Scientist: Which surface of the target does the binder cover?

Colleague: A patch of short strands and neighboring loops on an FxLYD domain-containing protein from Herbaspirillum, partly polar and partly hydrophobic. The binder is a nanobody. All structures and outcomes here are computed, so none is a measurement.

Scientist: The target sequence is: MKKISLLAAGMLLAIAAYAQQSDKVSVRDMGVAPGPAPQARYLVGTATNVTPGDLKTVILEFNLFDAQNAQVGNASAVTQNLAAGGAWKFQALTVQPFDHAKLARITAY

The starting nanobody is: QVQLVESGGGLVQAEGSLRLSCLVSGDVPNIIFMGWYRQAPGKQREFVARILKGGFIDYADSVRGRFTISKDNSKKTLYLQMGSLQPEDTAVYYCRLISKRDYWGQGTQVTVSS

In silico complex, binder last:
Amino acid sequence: MKKISLLAAGMLLAIAAYAQQSDKVSVRDMGVAPGPAPQARYLVGTATNVTPGDLKTVILEFNLFDAQNAQVGNASAVTQNLAAGGAWKFQALTVQPFDHAKLARITAY
Amino acid sequence: QVQLVESGGGLVQAEGSLRLSCLVSGDVPNIIFMGWYRQAPGKQREFVARILKGGFIDYADSVRGRFTISKDNSKKTLYLQMGSLQPEDTAVYYCRLISKRDYWGQGTQVTVSS
């Protein structure tokens, strides 16, 4: 019996790697991690405050796409009080299947 | 007192290469990042590349794969190796250093002819 190679998990793990950058926040190491349920996975990565001051709020907004590049959903992550030069390991919960995700907007103030 | 001094700009033909340097004079504790920005005539200044504390590197999508940022801590110098240059890369390139203060250099002109 094939155990892991049968699952075609590679299609669900083919996540677009390029992160959007902003003047205030650097996003890197984006990926997909297991979530609290089989169909509820996390978009994960690291966001760094690249300003000399604290950020009161950082919001990351992601769009989710199928293999035909049609949008099938979205996800977001939020943190508060991110110190200057501080790094935030974010988790954005997704609740449906998708082929790839793109960081659509960074809001920071 | 901290100063950033850029050099290495000039005129180059399309598909050519240039290497920019940014010398940091003075002592700067607790650097968050060092990076390069550029401003083309009539446009707003835009991000090009940066190295964060810990060595992580960000690139603008328009330069990814063509430009390489690096630094030499012993020489207190930040570099931008620019390859496969295109006329759209024509701009004044500025060095930036973020710590508790936001420092900018005076800029160096890069002109790419077609």
């Amino acid at each position: 019996m094939k155990k892991i190679s049968l699952l075609a998990a590679g299609m669900l793990l083919a996540i677009a790697a390029y992160a959007q950058q902003s003047d205030k926040v650097s996003v890197r190491d984006m990926g997909v991690a297991p979530g609290p349920a089989p169909q509820a996975r996390y978009l994960v990565g690291t966001a760094t405050n690249v300003t000399p001051g604290d950020l009161k709020t950082v919001i990351l907004e992601f769009n989710l796409f199928d293999a035909q590049n049609a949008q099938v959903g979205n996800a977001s992550a939020v943190t508060q009080n991110l110190a200057a030069g501080g790094a935030w390991k974010f988790q954005a919960l997704t609740v449906q299947p998708f082929d790839h995700a793109k960081l659509a907007r960074i809001t920071a103030y | 007192q901290v100063q950033l001094v850029e050099s290495g700009g000039g005129l180059v033909q399309a598909e050519g290469s240039l290497r920019l340097s940014c010398l940091v004079s003075g002592d700067v504790p607790n650097i968050i990042f060092m990076g390069w920005y550029r401003q083309a005539p009539g446009k707003q200044r835009e991000f090009v590349a940066r190295i964060l504390k810990g060595g992580f590197i960000d690139y603008a999508d328009s330069v990814r794969g063509r430009f390489t940022i690096s630094k030499d801590n012993s020489k207190k110098t930040l570099y931008l190796q620019m390859g496969s240059l295109q006329p759209e890369d024509t701009a004044v390139y500025y060095c930036r250093l973020i710590s508790k203060r936001d420092y900018w250099g005076q800029g160096t002109q890069v002109t790419v002819s077609s």

Numbering straight along each chain, without an antibody scheme, what touches what?

Colleague: The binder's I32, in CDR1, rests against target V50, A84 and G85, and its F33 also meets that valine. In CDR2, R50 hydrogen-bonds to target Q21 and the S22 backbone, L52 lies against S26, T48 and V50, F56 against R28, and D58 touches Q21 and hydrogen-bonds to S26. Framework F47 also meets Q21, while I98 in CDR3 covers target T51 and P52. Each round changes the baseline, the best design so far.

Scientist: What does D58S do in CDR2?

Colleague: It ranks worse and is dropped. The model cannot place this variant with confidence. Serine is shorter than aspartate and uncharged, so it may fail to keep the hydrogen bond to target S26.

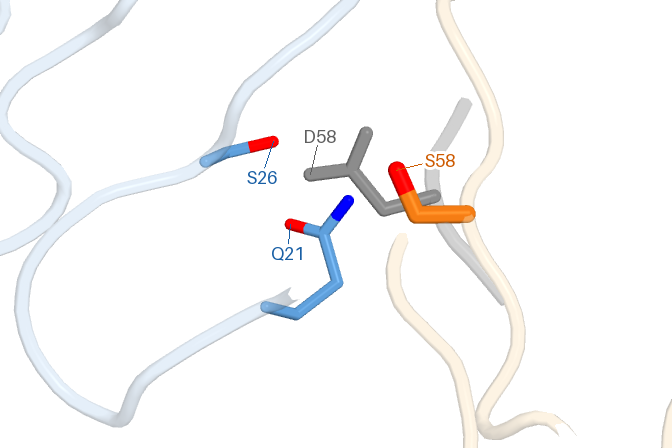
D58S near target Q21 and S26, with the old side chain gray, the new one orange and target residues blue. Here and below, any dashes link polar atoms that lie close in one sampled model; the text goes by what most predictions agree on, which may be fewer bonds.

Scientist: And I32V+R50K, across CDR1 and CDR2?

Colleague: A predicted loss, so the baseline stays. No reliable pose emerges. Valine offers less bulk to target V50, A84 and G85, and lysine has fewer hydrogen-bond donors for Q21 and S22. Either change could be responsible.

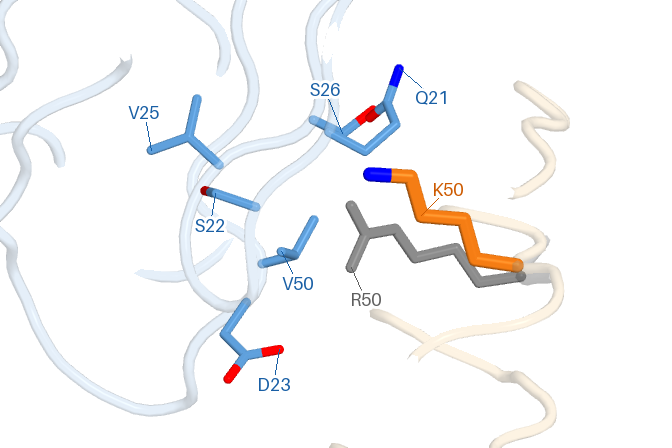
R50K laid onto the earlier pose, near target Q21, S22, S26 and V50.

Scientist: What about Y59L, in CDR2?

Colleague: It ranks better and becomes the baseline. The tyrosine only grazes target Q21, and the leucine makes no lasting contact, so the contacts leave this gain unexplained.

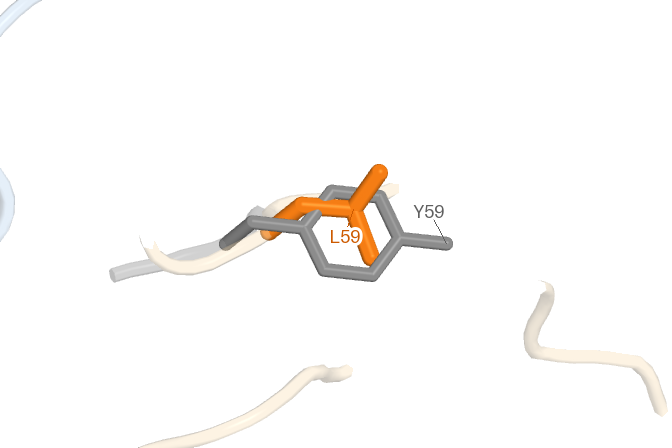
Y59L, with no target residue close enough to be drawn.

Scientist: How does R50K fare alone?

Colleague: The modelled interaction gets far weaker, and the change is discarded. The baseline's arginine hydrogen-bonds to target Q21, whereas the lysine variant has no dependable pose. Both are positive, so charge alone seems insufficient. Arginine's flat guanidinium group can donate hydrogen bonds in several directions.

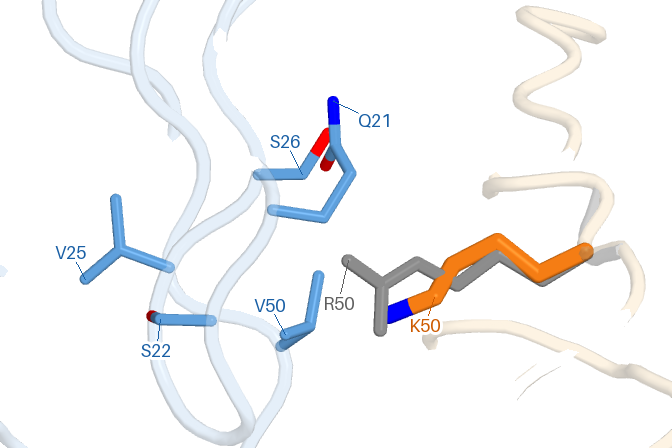
R50K laid onto the earlier pose, beside target Q21, S22, V25 and S26.

Scientist: And R50Y?

Colleague: A large predicted loss, so arginine stays. The pose is again uncertain. Tyrosine can hydrogen-bond, but its single hydroxyl on a rigid ring probably cannot reproduce arginine's reach toward target Q21.

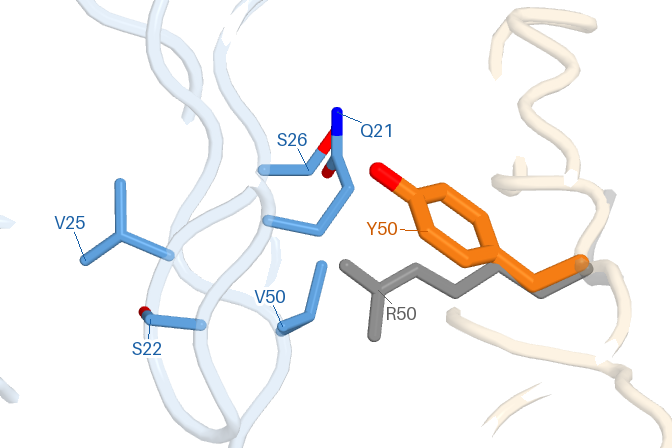
R50Y laid onto the earlier pose, beside target Q21, S22, V25 and S26.

Scientist: What happens with I32M in CDR1?

Colleague: That design is far less likely to bind, by the model, and is set aside. Isoleucine fits against target V50, A84 and G85, while methionine yields no trustworthy placement. Since both are hydrophobic, the spot may need a compact, branched shape that a long, flexible chain lacks.

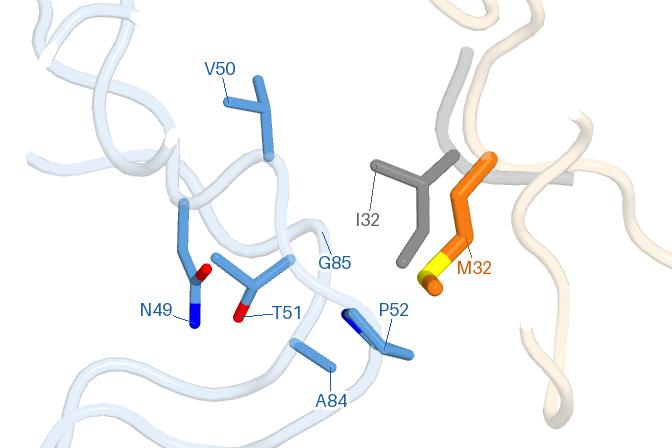
I32M among target N49, V50, T51, P52, A84 and G85.

Scientist: How about I98V+D102Y, both in CDR3?

Colleague: A predicted gain, and both enter the baseline. Valine keeps isoleucine's contacts with target T51 and P52. D102 has no stable partner, but the tyrosine settles against P52, while binder D58 loses touch with Q21. Aromatic rings pack well on proline, a plausible explanation, though neither change is tested alone.

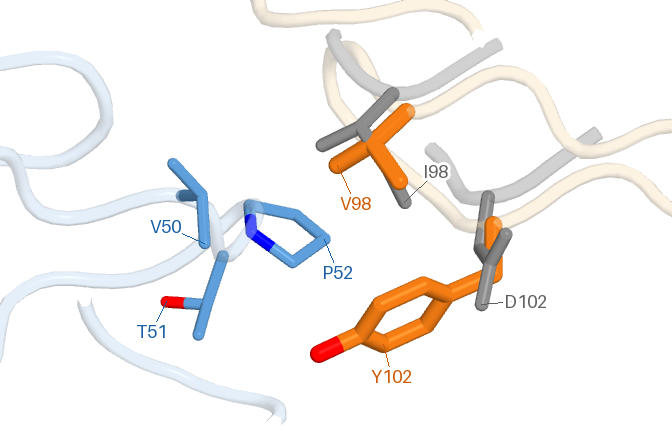
I98V+D102Y beside target V50, T51 and P52.

Scientist: And R96G+S99A, also in CDR3?

Colleague: It ranks worse, so neither is kept. Position 96 has no steady contact before or after, and 99 just brushes target P52 either way. Elsewhere, binder I32 loses target V50 and D58 regains Q21. Glycine might loosen the base of the loop, but this pair alone cannot show that.

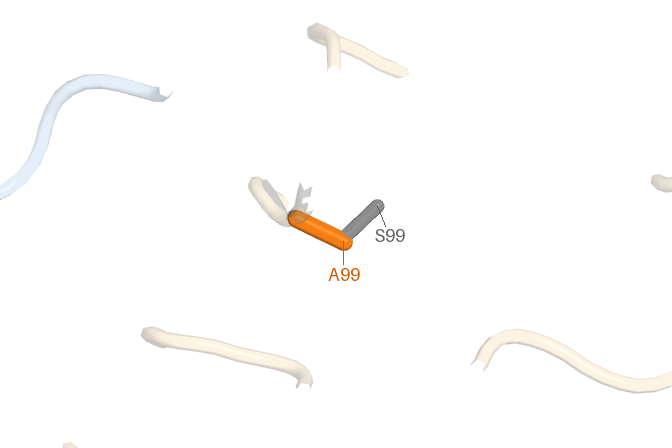
S99A, with no target residue near enough to be drawn.

Scientist: What comes of F56Y+R101S, in CDR2 and CDR3?

Colleague: The ranking is about level, and the baseline holds. Tyrosine lies against target R28 as phenylalanine does, and position 101 skims P52 with either side chain. Binder D58 touches Q21 again, without evident benefit.

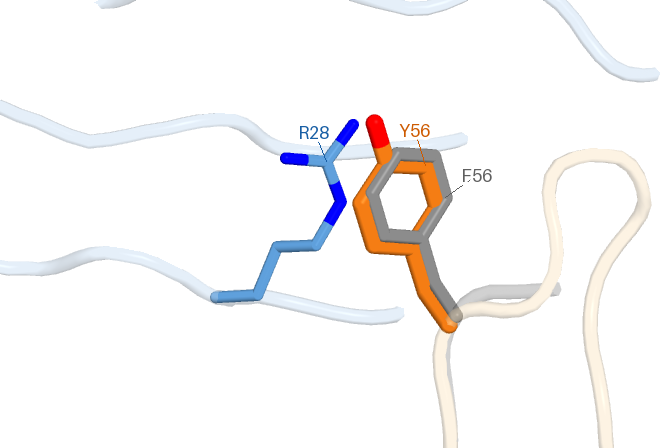
F56Y beside target R28.

Scientist: And F56K?

Colleague: The modelled interaction gets weaker, so phenylalanine remains. Lysine still touches target R28, but it puts a positive charge beside another, where an aromatic face probably suits the arginine better. Binder L52 also loses target T48 and V50, although D58 picks up Q21.

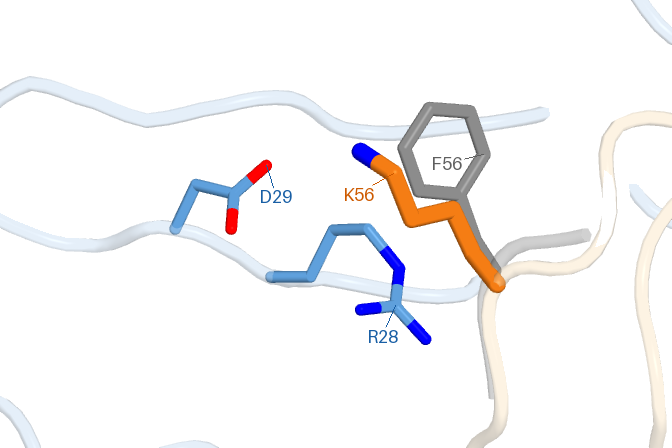
F56K near target R28 and D29.

Scientist: What does S99A do by itself?

Colleague: It ranks about the same and is not adopted. Serine and alanine both sit at the fringe of target P52, so the hydroxyl seems dispensable. That points to R96G as the likely source of the loss when the two are paired.

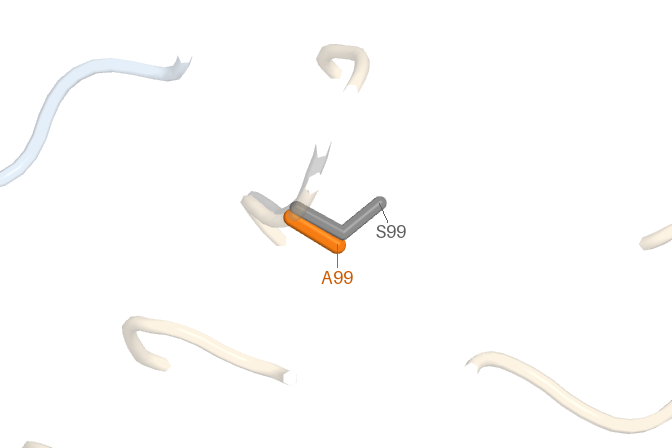
S99A, shown with no target residue in drawing range.

Scientist: What about F33A, in CDR1?

Colleague: A large predicted gain, and it becomes the baseline. The ring's contact with target V50 disappears, and alanine makes no steady replacement. However, the binder's framework Y37 now hydrogen-bonds to target D23, and its R96 forms a salt bridge with the same aspartate. I infer that the bulky ring obstructs a better fit, so a residue can touch the target and still be a hindrance.

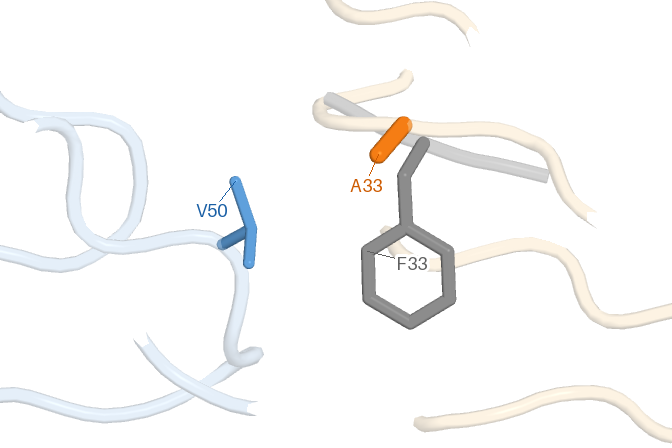
F33A next to target V50.

Scientist: And F56Y alone, on this baseline?

Colleague: No real change in the prediction, so F56 stays. Either ring rests on target R28, and the added hydroxyl brings no apparent advantage.

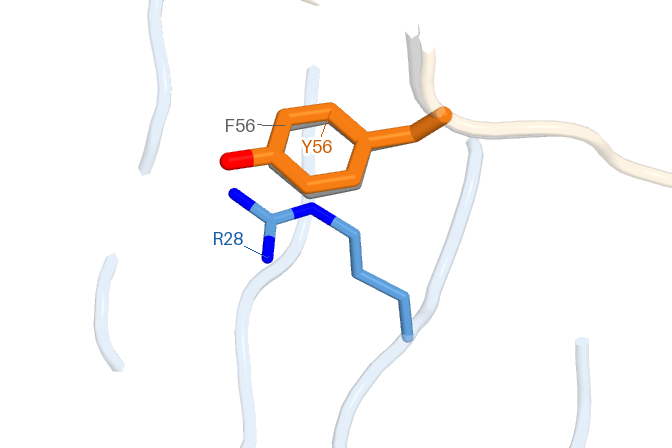
F56Y beside target R28, with the old binder laid onto the new pose.

Scientist: How does R50T+R96K fare, in CDR2 and CDR3?

Colleague: It ranks far worse and is rejected. In this baseline, binder R50 hydrogen-bonds to the backbone of target S22 and V25 and leans on S26, whereas threonine merely grazes Q21. K96 scarcely reaches target D23, losing the salt bridge, and Y37's bond to D23 goes too. Binder F47 gains contact with Q21. The earlier replacements make position 50 a suspect, but this round cannot divide the blame.

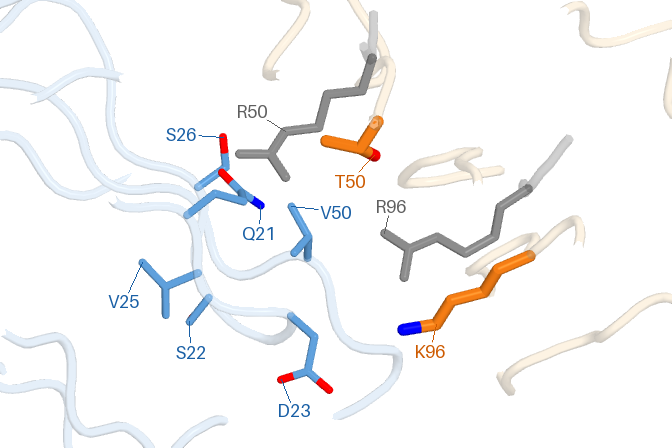
R50T+R96K near target Q21, S22, D23, V25 and S26.

Scientist: And I32T in CDR1?

Colleague: Less likely to bind, by the model, so isoleucine stays. Threonine keeps target G85 but loses V50 and A84, while binder F47 picks up Q21. Threonine is branched too, but probably too small and polar for this patch. Taken with methionine, that suggests both shape and hydrophobic bulk matter.

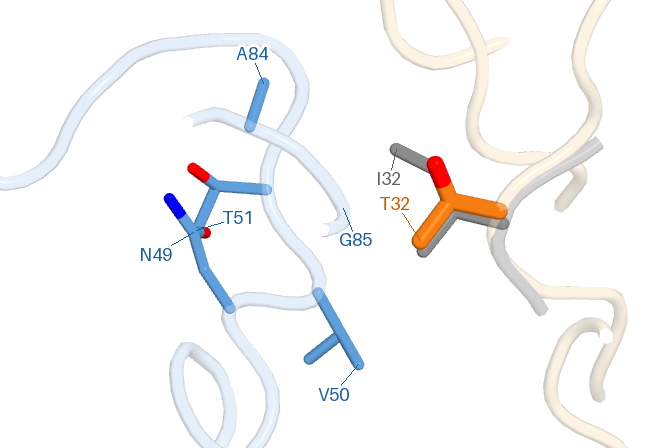
I32T near target V50, A84 and G85.

Scientist: What does R96Y do in CDR3?

Colleague: It ranks about level, and the baseline is unchanged. The salt bridge to target D23 vanishes, and tyrosine finds no steady partner, so the bridge appears dispensable. Given the earlier loss with glycine, a substantial side chain here may matter more than its charge.

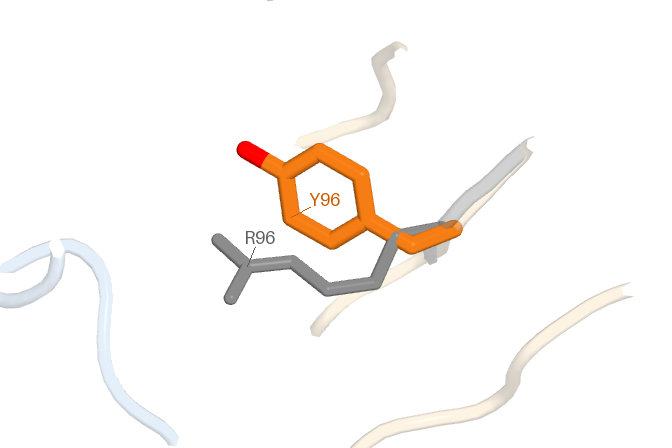
R96Y with the old binder laid onto the new pose and no target residue close enough to draw.

Scientist: What about G54D+S99A, in CDR2 and CDR3?

Colleague: The modelled interaction gets stronger, and both are carried forward. Glycine has no steady contact, but the aspartate forms a salt bridge with target R28. Position 99 still only brushes P52. Because S99A alone is neutral on an earlier baseline, the new charge pair is the likelier cause.

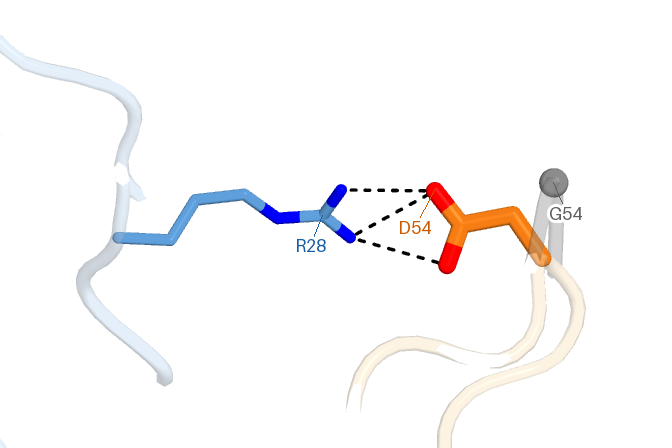
G54D beside target R28.

Scientist: And K100N in CDR3?

Colleague: Neither a predicted gain nor a loss, so lysine stays. Both side chains hardly meet target P52, which may be why removing the charge matters so little.

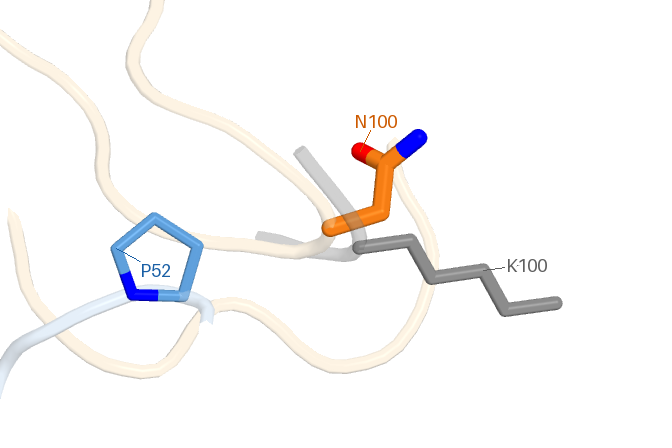
K100N near target P52.

Scientist: Which design comes out best overall?

Colleague: The one carrying F33A+G54D+Y59L+I98V+S99A+D102Y. It ranks far better than the start, with a confidently predicted interface, though whether it really binds is unknown.

Its sequence is: QVQLVESGGGLVQAEGSLRLSCLVSGDVPNIIAMGWYRQAPGKQREFVARILKDGFIDLADSVRGRFTISKDNSKKTLYLQMGSLQPEDTAVYYCRLVAKRYYWGQGTQVTVSS

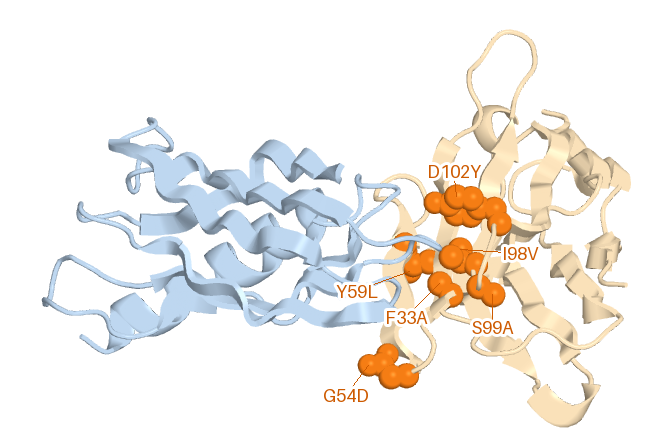
The final complex, with the target pale blue, the binder pale orange and side chains that differ from the start as orange spheres.

Scientist: So what does this target want from a binder?

Colleague: The predictions favor arginine at binder position 50, bonding to the backbone of target S22 and V25, and isoleucine at 32, against target V50, A84 and G85. Every variant that replaces either ranks worse. They also favor aspartate at 58 for target S26, and an aromatic ring at 56 with aspartate at 54 for target R28.

A small residue at binder 33 seems to let Y37 and R96 reach target D23, although the salt bridge from 96 looks optional. Binder V98 and Y102 cover target T51 and P52, and L52, never varied, lies across S26, T48 and V50. Leucine at 59 is favored for unclear reasons, while 99 to 101 appear tolerant of the changes tried.

By the model, the things to avoid are a bulky ring at 33, a positive charge at 56, a flexible or polar side chain at 32, serine at 58, probably glycine at 96, and treating lysine as a stand-in for arginine at 50.